# Tuning a nanobody against a Streptomyces SRPBCC protein

The target, an SRPBCC family protein from Streptomyces alkaliphilus: MLKVGSLDSPSAALTLSRPVRPFDDELMLDFLVTARGEWGRVETAVSVWVTDGLGDFLASLSEDFRGWKGSRVWKSPDHSLRVSAEHRSRGRVHLTWTLSGTDIERPWDFSCTTVHPAGEDMRHLAADVRDFLRVATE

The starting nanobody: QVQLVESGGGLVQPGGSLRLSCAASGFTFSNYIMNWYRQVPGQGLEWVTSIFYTGNSGYADSVKGRFTVSRDNPKSTVSLQMNSLKPEDTGVYYCMAYNKFAGGRYHWGQGTQVTVSS

This is the structural model for those sequences.
């Protein structure tokens, strides 16, 4: 299980959990993303390629610690998870996590934001995500 | 009743092309990841490619750049365009449907033979 912390909340607002390899081919992973708050809980299943670049996407943000204009976006191949990153004042990276339902005939989405210091803290998050995704390969 | 029916296999010379098709029925096609696997003589079952309902796809290294998977969700079909075929691509090609939610459900077709030979 991986908890994604935020500067504005010491409690984990977002959790990645239960990684599983649905195939023997070692190229696809499924995992759960859960958002929690006082309002309740939202959860969806996400499928990614083992070589999918969520960790690499986050690492690229840490390399641009001076910032960028607008949003940078990563989407899972099934579009059930979208991560939008904005670099804001005081060297803060705002990650907006958009969760979408697994049944495309009954669509829903939910978004929440986590705030991270640019640079080293973002690099640690990228490493943690890479390690989380690697566990299913072992 | 779930059915996956492959077609388009045959005999082709090295360097040639084939297009395989898989027609699906009996389940909500757009909720499934569609896959091609192959049984190569003298080897086990090998993953070839997968495609999400979104069109996003992945390929085994051995076929990357030569094969292209596509799907038509309204028609419940998935296709595999195979170009620059090699003798090592010879095998029985299976269509497989997988529901990505925990517990996974699998549906397999009966396969179509592809033979690449001079």
């Amino acid at each position: 299980m991986l908890k994604v912390g935020s500067l504005d909340s010491p409690s984990a607002a977002l959790t990645l959990s239960r990684p599983v390899r649905p195939f023997d081919d070692e190229l696809m992973l499924d995992f759960l993303v859960t958002a929690r708050g006082e309002w309740g809980r939202v959860e969806t299943a996400v499928s990614v390629w083992v070589t999918d670049g969520l960790g690499d996407f986050l690492a690229s943000l840490s390399e641009d610690f001076r910032g960028w204009k607008g949003s940078r976006v990563w989407k899972s191949p099934d579009h059930s998870l979208r991560v939008s990153a904005e670099h804001r004042s005081r060297g803060r990276v705002h990650l907006t996590w958009t969760l979408s339902g697994t049944d495309i005939e009954r669509p829903w989405d939910f978004s929440c934001t986590t705030v991270h210091p640019a640079g080293e803290d973002m690099r640690h998050l990228a490493a943690d995500v890479r390690d989380f995704l690697r566990v299913a390969t072992e | 009743q779930v059915q996956l029916v492959e077609s388009g296999g045959g005999l082709v010379q090295p360097g040639g092309s084939l297009r395989l098709s898989c027609a699906a029925s009996g389940f909500t096609f757009s909720n499934y990841i569609m896959n091609w696997y192959r049984q190569v003589p003298g080897q086990g079952l090998e993953w070839v490619t997968s495609i999400f309902y979104t069109g996003n796809s992945g390929y085994a290294d051995s076929v990357k750049g030569r094969f292209t998977v596509s799907r038509d969700n309204p028609k419940s079909t998935v296709s595999l365009q195979m170009n620059s075929l090699k003798p090592e691509d010879t095998g029985v090609y299976y269509c497989m449907a997988y529901n990505k939610f925990a517990g996974g459900r699998y549906h397999w077709g009966q396969g179509t033979q592809v033979t690449v030979s001079s």

The site spans target strand residues, including M28, D30 and W49, and loops bearing F23, D52, P77, D78 and I104. Numbering is sequential along each chain, not an antibody scheme. All structures and changes in binding are computed, and none is confirmed by measurement. Each step makes substitutions in the template, the best design so far.

## CDR1 and CDR2 against the strands and loops

Step 1, N31Q/N56W/K100H, is predicted to be strongly deleterious. In the template, binder N31 hydrogen-bonds to the target's I104 backbone, N56 hydrogen-bonds to target W49, and K100 forms a salt bridge with target D78. The variant cannot be placed reliably. Mostly uncharged histidine may be a poor partner for aspartate, but any of the substitutions could be responsible.

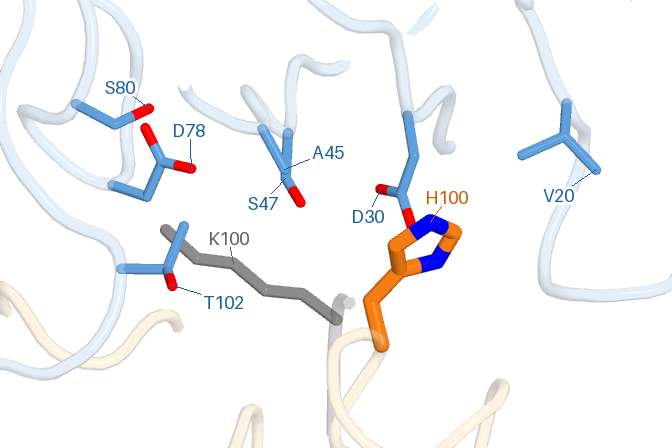
K100H laid onto the earlier pose near target D30 and D78, with the old side chain gray, the new one orange and target residues blue. Only one of the repeated predictions is pictured each time, with dashes for its possible hydrogen bonds; the text counts only contacts that most of the models share.

With S30L/I33W in step 2, predicted binding is much weaker. Binder S30 and I33 originally rest on target I104 and M28, respectively. No dependable pose emerges, perhaps because tryptophan is too bulky beside that methionine.

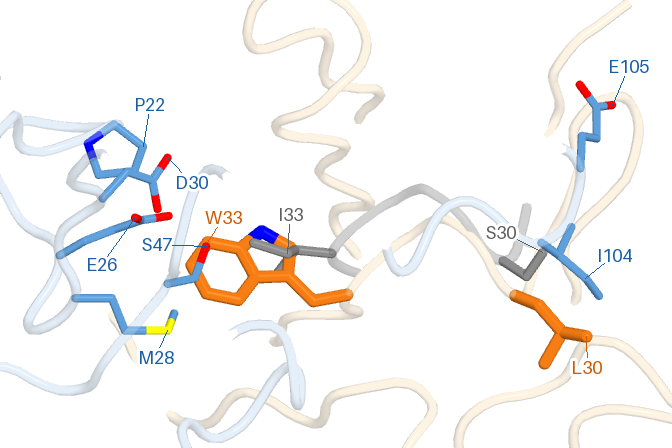
I33W and S30L with target M28 and I104.

Step 3, F52E/Y53N, is expected to reduce affinity sharply. The template's F52 nestles among target M28, S47, W49, P77 and D78, while Y53 touches target I104 and bonds to the D78 backbone. The new arrangement is uncertain, but replacing both rings probably costs packing and brings a negative charge near target D78.

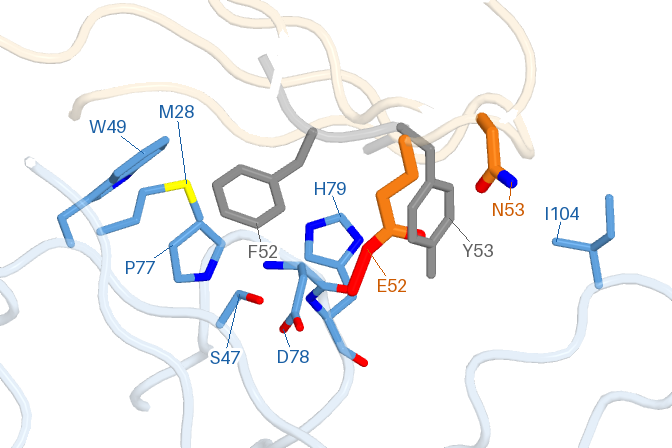
F52E and Y53N with target W49, D78 and I104.

In step 4, T28Q/N31G/F52L, predicted binding is weaker. Binder Q28 gains a hydrogen bond to target D103, but G31 loses the bond to target I104. Binder L52 keeps target W49, P77 and D78 while losing M28 and S47, suggesting that leucine fills this space less completely than phenylalanine.

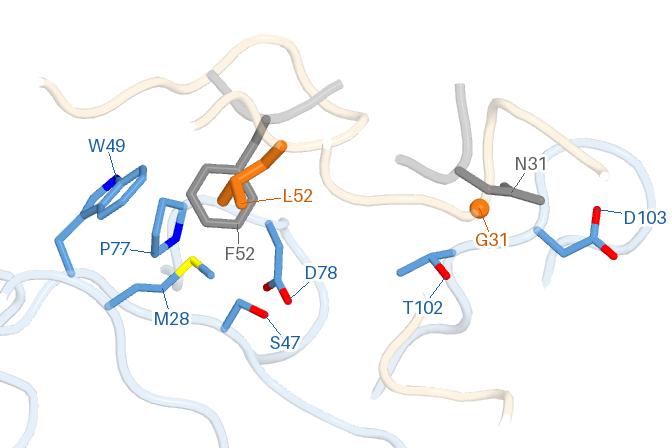
F52L and N31G with target M28, W49 and D103.

## The target's P77 loop and F23 patch

T54A/Y98H, step 5, is predicted to be highly deleterious. In the template, T54 hydrogen-bonds to the target's P77 backbone and touches D78 and H79. CDR3 residue Y98 lies against target P22 and F23 and bonds to D30. Both hydroxyls disappear, which may matter, though the model is too uncertain to show the consequences.

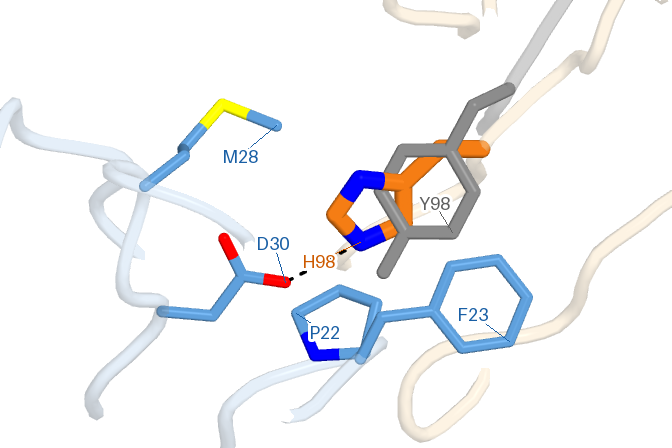
Y98H with target P22, F23 and D30.

Step 6, S30N/T54K, is expected to reduce affinity greatly. It alters the binder's contacts with target I104 and the P77 loop, and yields no trustworthy pose. Long, flexible lysine may fit poorly where compact threonine sat, although S30N could also contribute.

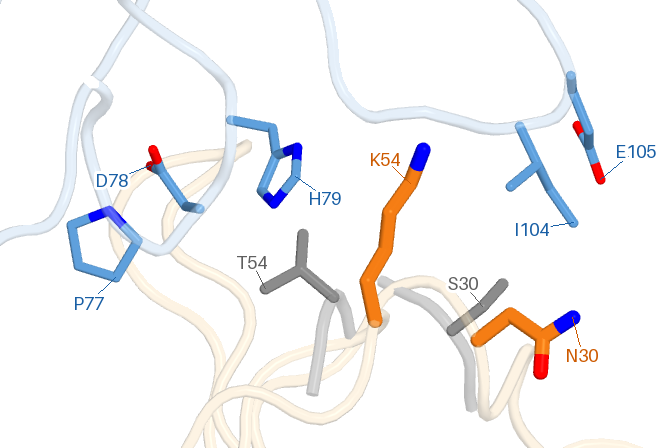
T54K and S30N with target P77, D78 and I104.

For step 7, G58A/Y98T, predicted binding is weaker. Binder A58 now packs against target W49, and F101 picks up target L32. Binder T98 keeps target F23 but loses P22 and the bond to D30, so its shorter reach plausibly outweighs those gains.

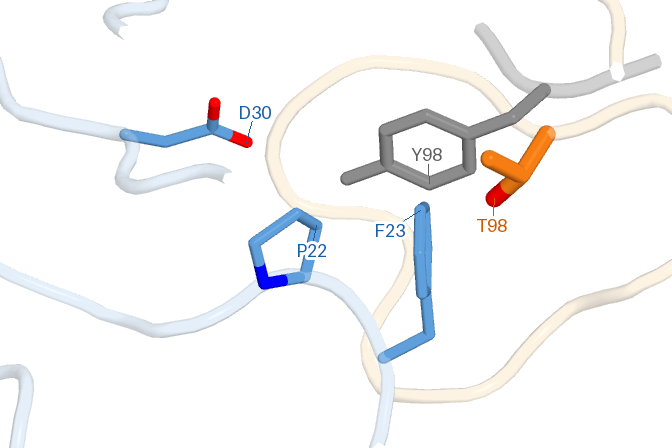
Y98T with target P22, F23 and D30.

Step 8, S57G/Y98I/Y106A, is predicted to be deleterious. The template's S57 only grazes target W49, whereas Y106 bonds to the target's P22 backbone and joins Y98 against F23. The pose is unresolved, but losing both tyrosines probably leaves this patch poorly covered.

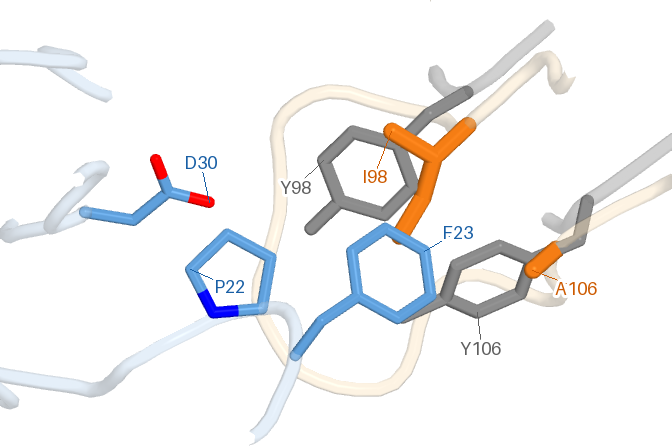
Y98I and Y106A with target P22, F23 and D30.

## Around target W49 and M28

Step 9, N56D/G58R, is expected to enhance affinity. Binder D56 preserves the hydrogen bond to target W49 and the contact with P77, and now also packs against W49. Where glycine scarcely reached, binder R58 lies along that tryptophan and forms a salt bridge with target D52. Arginine's long chain and charged tip appear to suit these neighbors, though the two substitutions share the credit. This becomes the template.

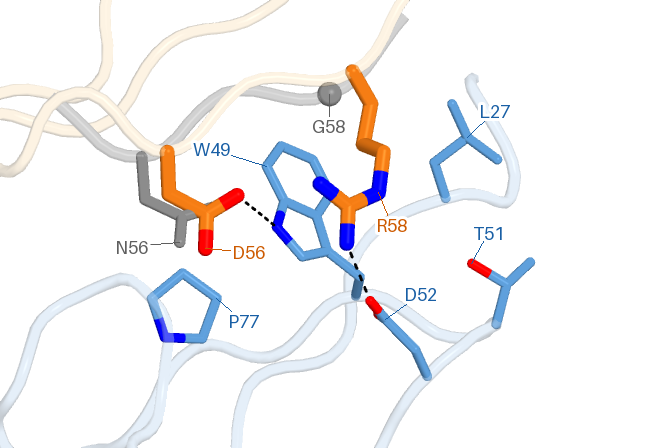
N56D and G58R with target W49, D52 and P77.

With F52H/Y98S in step 10, predicted binding is far weaker. The binder gives up its phenylalanine beside target W49 and its tyrosine beside target F23, and no convincing complex forms in the model. Smaller, more polar replacements probably cover these surfaces poorly.

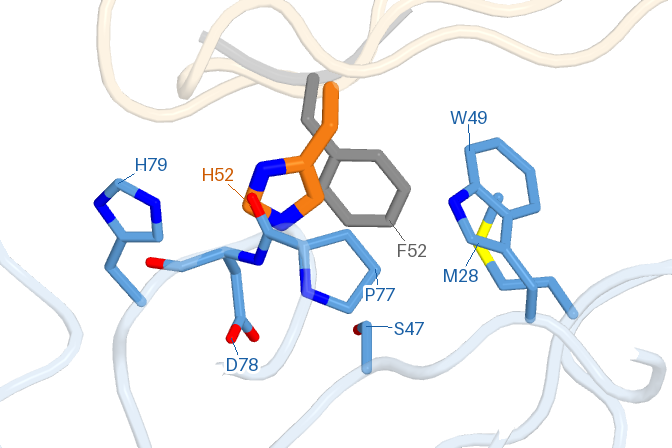
F52H laid onto the earlier pose among target M28, W49 and P77.

S30L/I33L, step 11, is predicted to be beneficial. Binder L30 touches target I104, as serine did. Binder L33 retains target M28 and adds F23, while Y98 also gains target M28. Leucine's different branching may let this hydrophobic cluster close up. Since S30L also appears in step 2, tryptophan looks the likelier problem there, although the templates differ. Both leucines are carried forward.

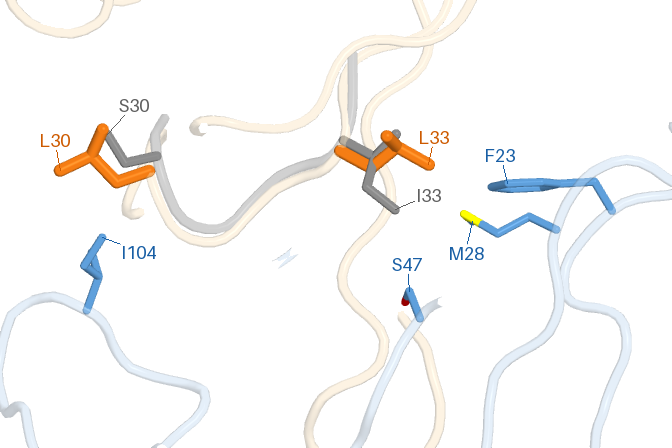
I33L and S30L with target F23, M28 and I104.

## CDR3 and the edges of the site

In step 12, S57N/F101V/A102R, predicted binding is stronger. Binder positions 57 and 101 only brush target W49 and T102, respectively, before and after, and position 102 makes no lasting contact with either side chain. Binder N31 gains packing on target D103, but the contacts do not clearly explain the improvement. All three substitutions enter the template.

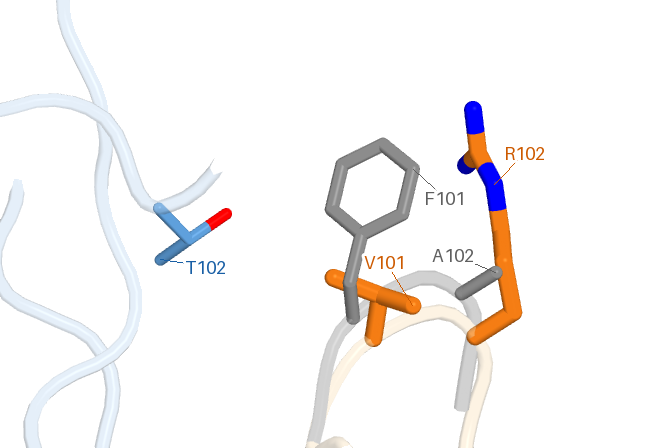
F101V and A102R with target T102.

Step 13, D56P/Y98F/Y106H, is expected to reduce affinity severely. Proline cannot reproduce binder D56's side-chain bond to target W49, phenylalanine lacks the hydroxyl that Y98 offers target D30, and histidine shortens Y106 beside target P22 and F23. Without a reliable pose, these remain possible causes.

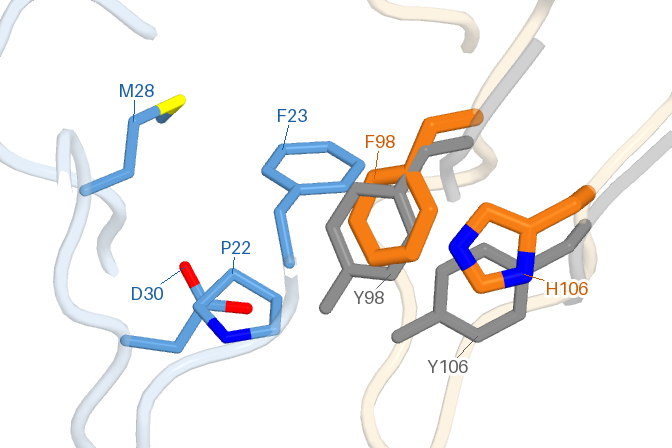
Y98F and Y106H with target P22, F23 and D30.

## The surface between target W49 and D52

L30F/Y53M/R58E, step 14, is predicted to be deleterious. Binder F30 still meets target I104, but M53 contacts target D78 instead of I104, and N31 no longer packs against target D103. Binder E58 stays on target W49 without the salt bridge to D52. Charge reversal near that aspartate is a plausible contributor.

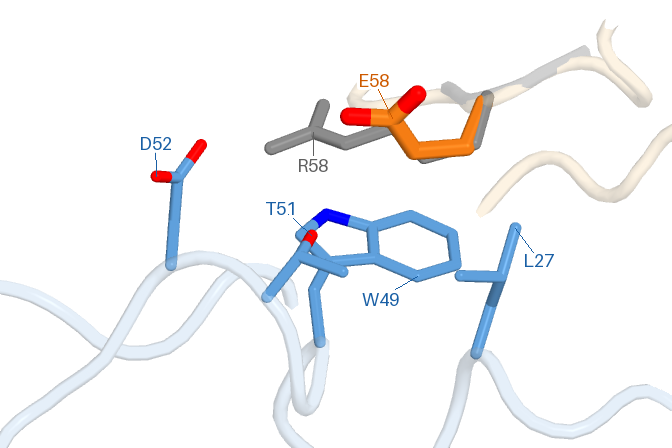
R58E with target W49 and D52.

For step 15, T28M/R58W, predicted binding is much weaker. The binder's new methionine touches target E105, as threonine did. Binder W58 meets target W49 and P77 but forfeits the salt bridge. In the framework, Y37 gains a bond to target D25 and W47 reaches target W49. However, binder F52 loses target M28 and W49, and N31 loses its packing on target D103. The bulky ring may be disturbing more valuable contacts than it adds.

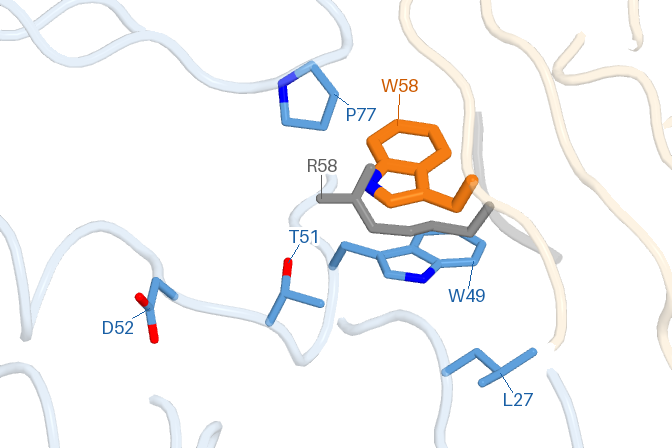
R58W with target W49, D52 and P77.

## What this target wants

The best design comes from step 12 and carries S30L/I33L/N56D/S57N/G58R/F101V/A102R. Its modelled interface is confident, and its predicted binding is far stronger than that of the starting nanobody.

Its sequence: QVQLVESGGGLVQPGGSLRLSCAASGFTFLNYLMNWYRQVPGQGLEWVTSIFYTGDNRYADSVKGRFTVSRDNPKSTVSLQMNSLKPEDTGVYYCMAYNKVRGGRYHWGQGTQVTVSS

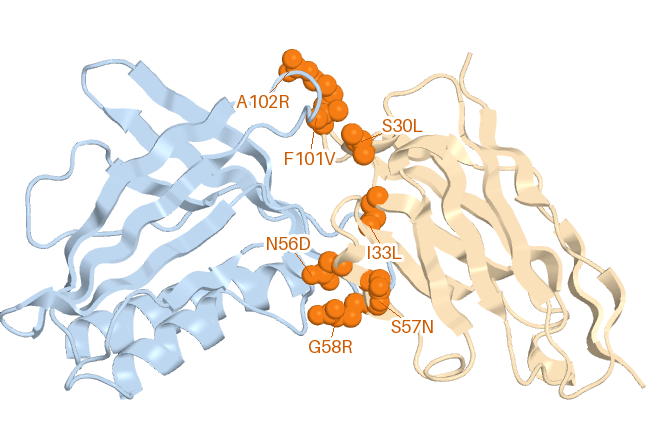
The final complex, with the target pale blue, the binder pale orange and side chains that differ from the start as orange spheres.

The predictions favor a hydrophobic center: binder F52 between target M28, W49 and P77, and a medium-sized leucine at binder position 33 against target F23 and M28. Binder Y98 and Y106 supply rings for the target's F23 patch and hydrogen bonds to D30 and the P22 backbone.

Around that center, they favor matched polar groups. Binder D56 bonds to target W49, while R58 and K100 provide positive charges for target D52 and D78. Compact T54 suits the target's P77 loop, and binder L30, N31 and Y53 hold the loop around target I104.

The predictions argue against smaller or polar residues at binder position 52, replacing Y98 or T54, tryptophan at 33, 56 or 58, and an acid at 58. Because every step combines substitutions, these preferences are inferences, best supported where several variants agree.